The target is a peptidase M23 domain-containing protein from Pseudomonadota, possibly a single domain of it: MQWLWPTQGTLLERFDPSDVTRKGIKIGGSAGQAVKAAEAGDVVYAGSGLLGYGRLIIIKHNQNYLSAYGHNRKLLVKEGDRVAKGARIAEMGSKGTGGAMLHFEIRRNGVPMDPLKVVRPSS

The starting binder is a nanobody: EVQLVESGGGVVQPGRSLRLSCAASGFTFSFFEMHWVRQAPGKGLEWIGNIKEGGTTNYNPSLKSLVTISRDDSTNTLYLQMNSLRAEDTAIYYCARAVPGYPDLPPLYRLDYWGKGTLVTVSS

In silico complex, binder last:
């Protein structure tokens, strides 16, 4: 798998496996900017049902990996859609009254992992 | 568009058994971990248990000997079997689906769609 950096911007927060709020990374940017699928896959969730994640997309890439895209202001895909790597799937929003940012997770077999181990901004 | 419709509730005598069904539509049922939750009159929500997309079940320890959850992915149906019913089992029984991929969150924090519930009354 060759993961694409999902949105333009700078790293605001790093992964920390001991912190329940840092199960991924946060990438800063501008409200409304494109959020893209980091890998091809099936959209298995598109909604706002997880507390602390806002409007959320989850993409299942294979039997082992999924990625999650939180705090969007608008979702451009729905459950059941198949997306290509780099497809525009959402518009960046914010967490509450904070600045615009994307919360991005990668999970292997349900366990959160550090996205920076596998994703590079220019890859 | 997501719909969960519970059925099979009603009035039953103590000591009897009852099987509830939950018909799912509007989503790919086999991709989702499914849950049963109940609410007795005047009480808060009580998690009963779940069944994962692979069929593994987990139960509230206080109810484990009394309930069995199963699913039939070919008919998009979730089941709750309840045995040796008691008056304290009188409640509205809800089925709900979980947001995928977050097994580390407590069950009631990750349920995004709920049915309207089916009432079970255990009365002599």
């Amino acid at each position: 798998m060759q993961w694409l950096w999902p949105t333009q911007g700078t790293l605001l927060e790093r992964f920390d496996p001991s912190d329940v709020t840092r199960k991924g990374i946060k990438i800063g940017g501008s409200a409304g900017q494109a959020v893209k699928a980091a890998e091809a896959g099936d959209v298995v969730y598109a909604g706002s049902g997880l507390l602390g994640y806002g409007r959320l997309i989850i993409i299942k890439h294979n039997q082992n990996y999924l990625s999650a895209y939180g705090h969007n202001r608008k979702l451009l895909v729905k459950e059941g859609d198949r997306v290509a790597k780099g497809a525009r799937i959402a518009e960046m929003g914010s967490k509450g009254t904070g600045g615009a940012m994307l919360h991005f997770e990668i999970r292997r077999n349900g366990v959160p992992m550090d996205p920076l181990k596998v994703v590079r901004p220019s890859s | 568009e997501v719909q969960l419709v519970e059925s099979g509730g009603g009035v039953v005598q103590p000591g009897r058994s009852l099987r509830l069904s939950c018909a799912a539509s509007g989503f790919t049922f086999s991709f989702f971990e499914m849950h049963w939750v109940r609410q007795a009159p005047g009480k808060g929500l009580e998690w009963i248990g779940n069944i994962k997309e692979g069929g593994t079940t987990n139960y509230n320890p206080s109810l484990k000997s009394l309930v069995t959850i199963s699913r039939d992915d070919s008919t998009n149906t979730l089941y709750l079997q309840m045995n040796s019913l008691r008056a304290e089992d009188t409640a509205i029984y809800y089925c709900a689906r979980a947001v995928p991929g977050y097994p580390d969150l407590p069950p009631l924090y990750r349920l995004d769609y709920w049915g309207k519930g089916t009432l079970v009354t255990v009365s002599s």

The site spans target strands bearing V44, Y45, I58, E105 and R107, and loops bearing G49, L50, Y53, E79 and G110. The nanobody meets it mostly through CDR3, with some help from CDR1. Numbering runs sequentially along each chain, without an antibody scheme, and all substitutions are in the binder. Every structure and binding outcome here is computed, and nothing has been measured. Each design is built on, and compared with, the best one so far, which I call the template.

The first design makes G101D in CDR3, where the glycine backbone hydrogen-bonds to target R107. The result is a large predicted loss. The nanobody can no longer be placed reliably; possibly the loop needs glycine's flexibility or has no room for a side chain here.

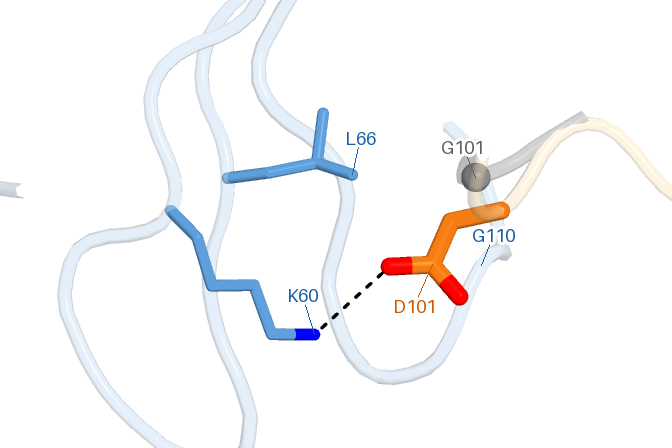
G101D near target K60, L66 and G110, with the old residue in gray, the new one in orange and the target's residues in blue. These views use one predicted model apiece and draw its polar contacts as dashes; the discussion ignores those that don't recur across predictions.

V99I lengthens a CDR3 side chain that rests against target Y45, G49 and L50. It is predicted to be helpful and becomes the template. Isoleucine keeps the same partners and probably fills this hydrophobic patch more fully, although binder P100 loses touch with target Y45.

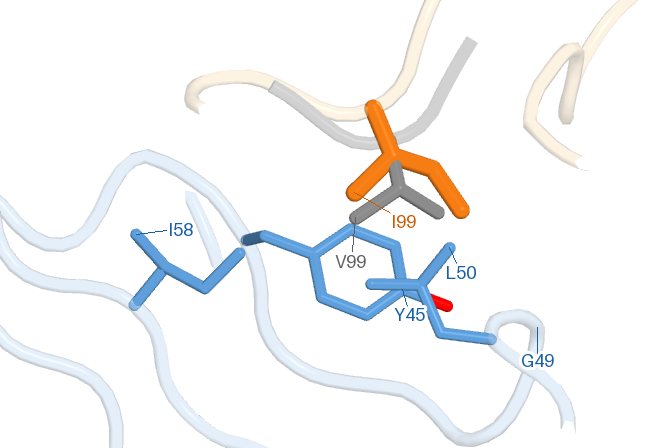
V99I with target Y45, G49, L50 and I58.

F32N changes a CDR1 residue that grazes target V44 and E79, while R97L replaces the CDR3 arginine that forms a salt bridge with E79. The pair underperforms badly in silico, with no dependable binding mode. Losing the charge pairing is a plausible cause, but the two effects cannot be separated.

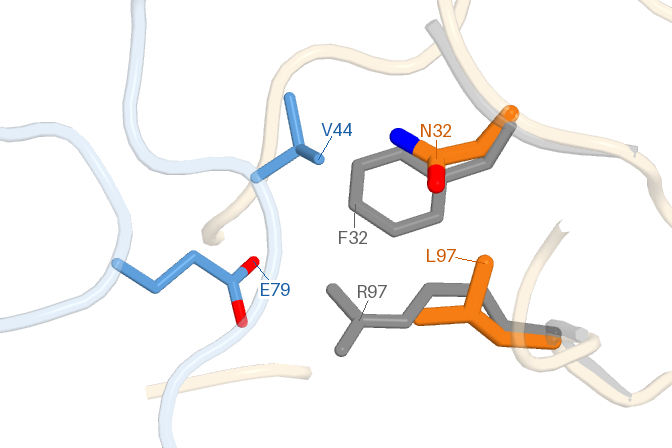
R97L and F32N, overlaid on the template's pose, beside target V44 and E79.

Binder Y102, in CDR3, lies among target L50, Y53, I58, E105 and R107, and hydrogen-bonds to E105. Y102E is predicted to be very harmful. The modelled complex becomes uncertain, presumably because glutamate gives up the ring's packing and brings a negative charge up to target E105.

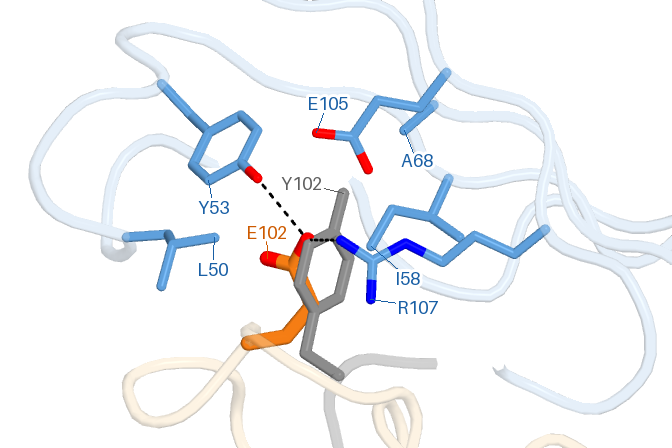
Y102E among target L50, Y53, I58, E105 and R107.

In CDR1, F31N and F32L replace a ring that sits against target V44 and its neighbor, which only brushes V44 and E79. Together they bring a large predicted loss. No convincing pose emerges, so I can only suspect that the loop needs aromatic bulk at one or both positions.

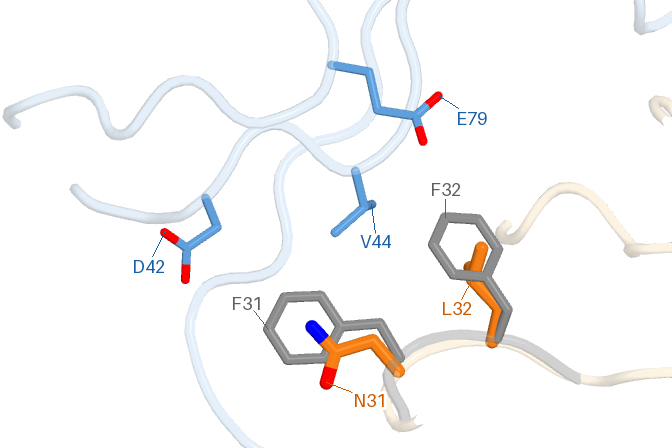
F31N and F32L, superimposed on the template's pose, with target D42, V44 and E79.

The next design combines F27L, at a CDR1 residue in marginal contact with target E79, and I99S, at the residue covering target Y45, G49 and L50. It falls far below the template in silico and has no trustworthy placement. A small polar serine would suit that greasy patch poorly, though F27L may contribute.

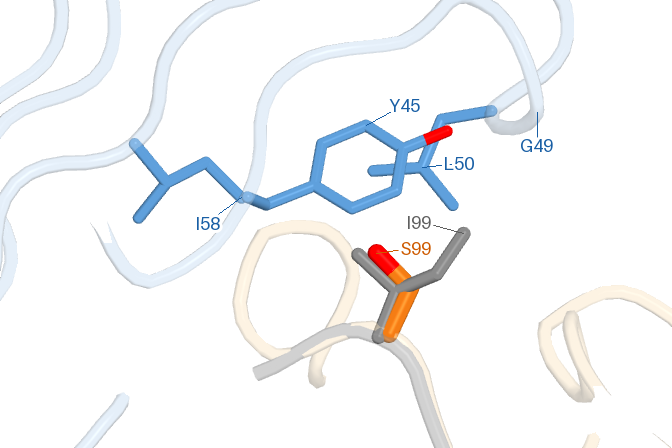
I99S, overlaid on the template's pose, with target Y45, G49, L50 and I58.

D104W exchanges the CDR3 aspartate that pairs with target R107 for tryptophan. The predicted loss is large, and the binding mode is unresolved. Tryptophan cannot make the salt bridge, and its bulk may also disturb the loop.

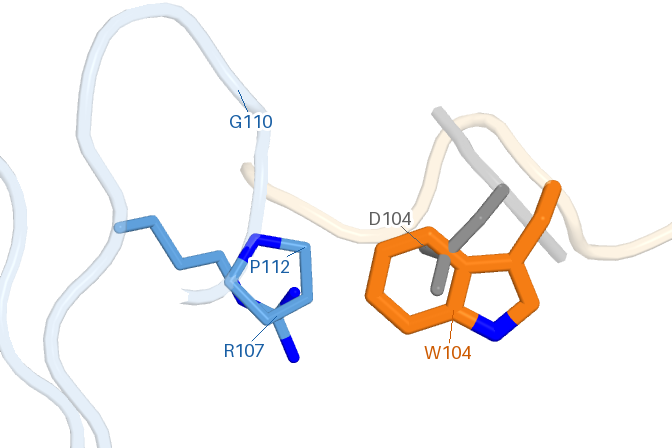
D104W beside target R107, G110 and P112.

F27L, at the fringe of target E79, now accompanies Y102P, at the tyrosine lodged between target L50, Y53, I58, E105 and R107. This combination is predicted to be very harmful and yields no reliable complex. Proline lacks the aromatic ring and hydroxyl and constrains the backbone, which could explain the result, but neither substitution is tested alone.

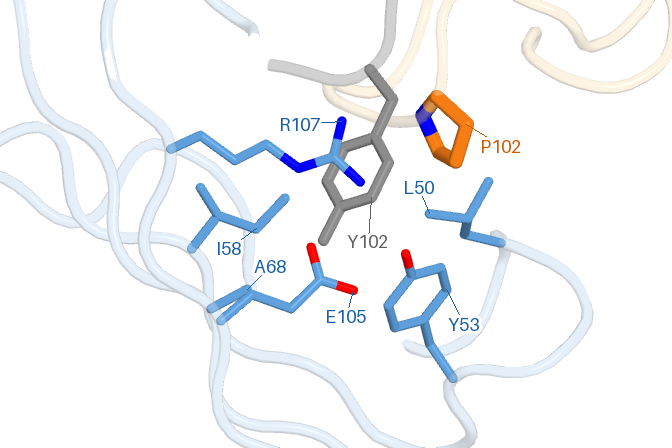
Y102P with target L50, Y53, I58, E105 and R107.

Y102W puts a larger aromatic at that same position, and I99V shortens the side chain on target Y45, G49 and L50. The design underperforms heavily in silico, without a settled pose. Valine supports a pose in the starting design, so I suspect the indole fits poorly or misses tyrosine's bond to target E105, though the substitutions may act together.

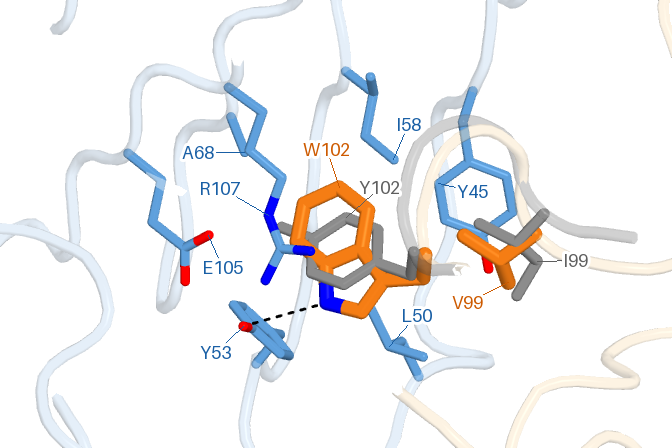
Y102W and I99V with target Y45, L50, Y53, I58, E105 and R107.

F32Y adds a hydroxyl to the CDR1 ring that skims target V44 and E79. It gives a large predicted gain and joins V99I in the template. Y32 hydrogen-bonds to the backbone of target V44 and to E79 and packs against V44, while binder F31 picks up target K60. The hydroxyl seems to turn a loose contact into an anchor by reaching polar groups that phenylalanine cannot use.

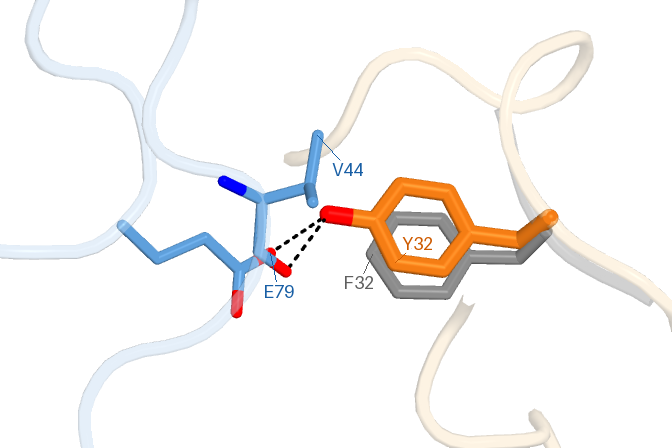
F32Y with target V44 and E79.

F31N replaces the ring now lying against target D42 and K60, and I99V trims the residue on target Y45 and L50. The pair is predicted to be very harmful. N31 has no lasting contact, V99 keeps only target Y45, and the nanobody shifts, losing Y32's packing against target V44 and G101's bond to target R107. Less bulk in both loops probably loosens the whole fit.

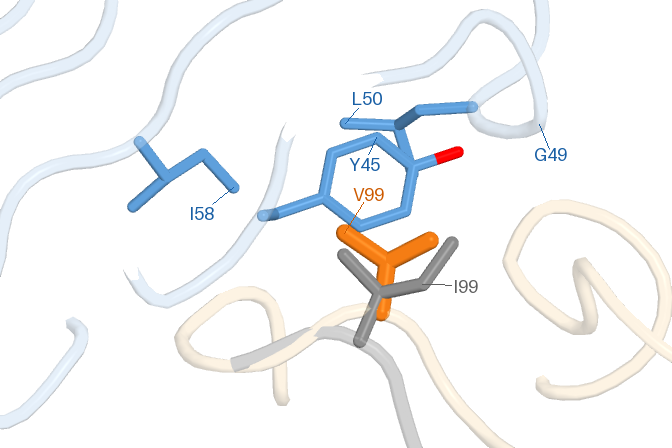
I99V with target Y45, G49, L50 and I58.

Y32M swaps out the tyrosine bonded to target E79 and the V44 backbone. It underperforms in silico. Methionine only grazes V44; binder F31 loses target K60, and G101 its bond to target R107. A new salt bridge from binder E53 to target K60, and packing of binder P100 against target Y45, apparently do not make up for the missing ring and hydroxyl.

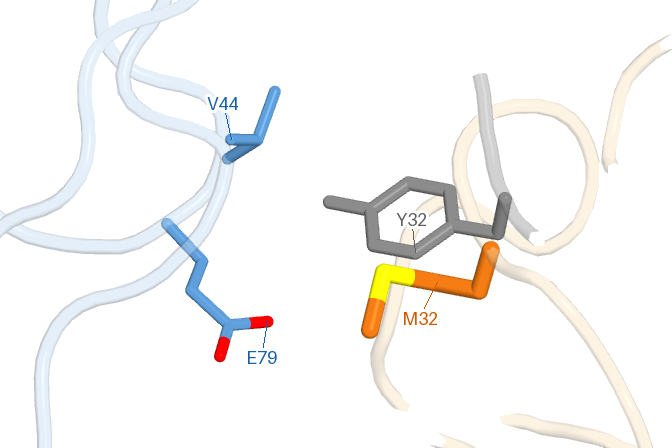
Y32M with target V44 and E79.

In CDR3, Y109E alters a residue lightly touching target G49 and L50, and D112V replaces an aspartate that rests on target Y45 close to the like-charged E79. The pair is predicted to be helpful, and both enter the template. E109 just brushes target L50, whereas V112 lies against Y45 and G49. Binder I99 gains target I58 and binder Y113 gains Y45, although F31 leaves target D42 and K60 and Y32 loses its packing against V44. Relief of charge repulsion is an attractive explanation, but Y109E may share the credit.

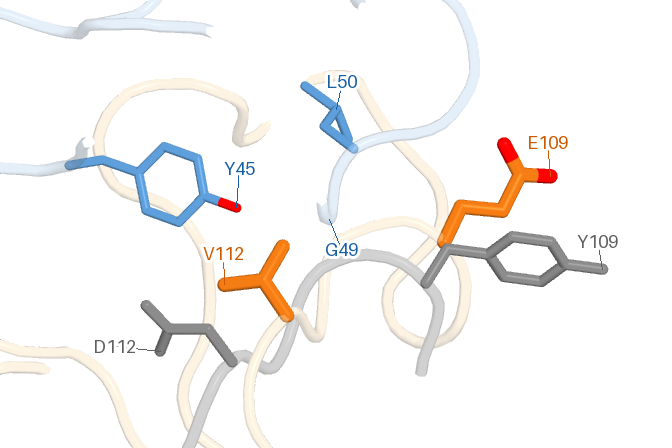
D112V and Y109E with target Y45, G49 and L50.

Y102N puts a short amide in place of the ring that spans target L50, Y53, I58, E105 and R107. A large predicted loss follows. N102 retains only target R107, binder I99 loses target I58, and binder D104 loses its salt bridge. Asparagine looks too small for this hollow, and the tyrosine may also hold its neighbors in place.

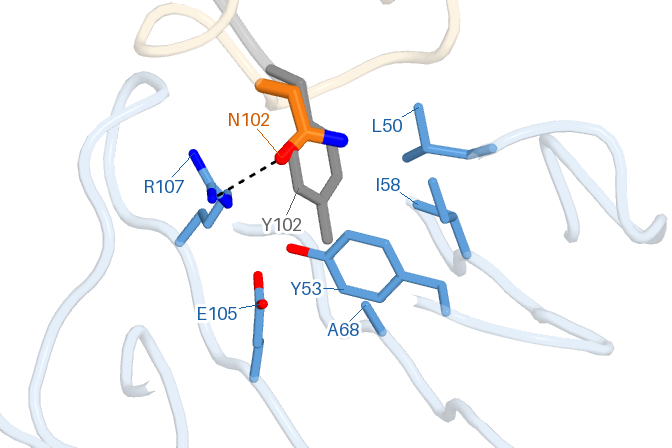
Y102N among target L50, Y53, I58, E105 and R107.

R97I replaces the arginine paired with target E79, and V112N the valine against target Y45 and G49. This design underperforms by a wide margin in silico. I97 makes no stable contact, while N112 keeps target Y45 and hydrogen-bonds to E79. Binder Y32 regains packing against target V44 but loses its bond to E79, and binder I99 and Y113 lose target I58 and Y45, respectively. The new hydrogen bond is probably a poor exchange for the salt bridge and packing, though either substitution could be responsible.

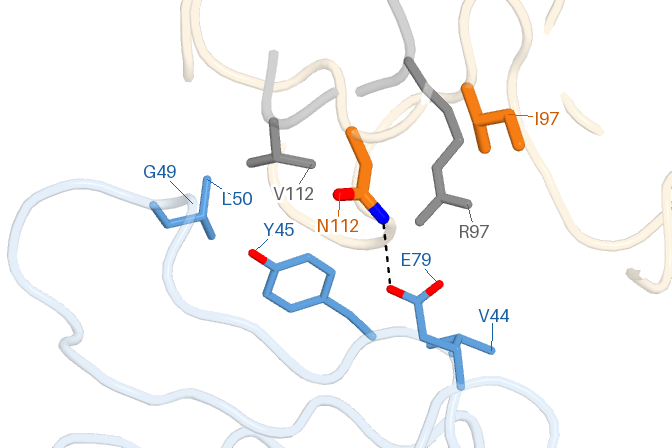
V112N and R97I with target V44, Y45, G49, L50 and E79.

The best design overall carries F32Y, V99I, Y109E and D112V, has a confidently modelled interface, and far outperforms the start in silico: EVQLVESGGGVVQPGRSLRLSCAASGFTFSFYEMHWVRQAPGKGLEWIGNIKEGGTTNYNPSLKSLVTISRDDSTNTLYLQMNSLRAEDTAIYYCARAIPGYPDLPPLERLVYWGKGTLVTVSS

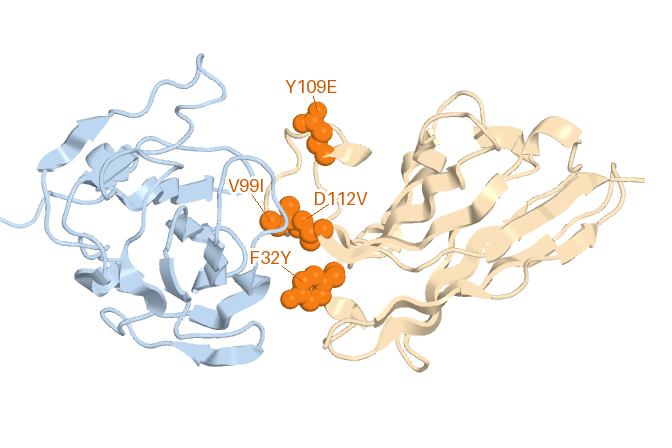
The whole final complex, with the target in pale blue, the binder in pale orange and the side chains that differ from the start as orange spheres.

The predictions favor a binder with tyrosine at 102, its ring among target L50, Y53, I58 and R107 and its hydroxyl toward E105. Nearby, they favor glycine at 101 and aspartate at 104 to engage target R107. The hydrophobic surface around target Y45 and L50 suits isoleucine at 99 and appears to suit valine at 112, whose gain is seen only alongside Y109E. On the CDR1 side, tyrosine at 32 links the target's V44 backbone and E79, and arginine at 97 in CDR3 complements that glutamate's charge.

They argue against replacing binder Y102, even with another aromatic, and against aspartate at 101, tryptophan at 104 or giving up the tyrosine at 32. Paired substitutions, which are less conclusive and include the aromatic swap at 102, also suggest avoiding a nonpolar residue at 97, small polar residues at 31 or 99, and an acid at 112 next to target E79.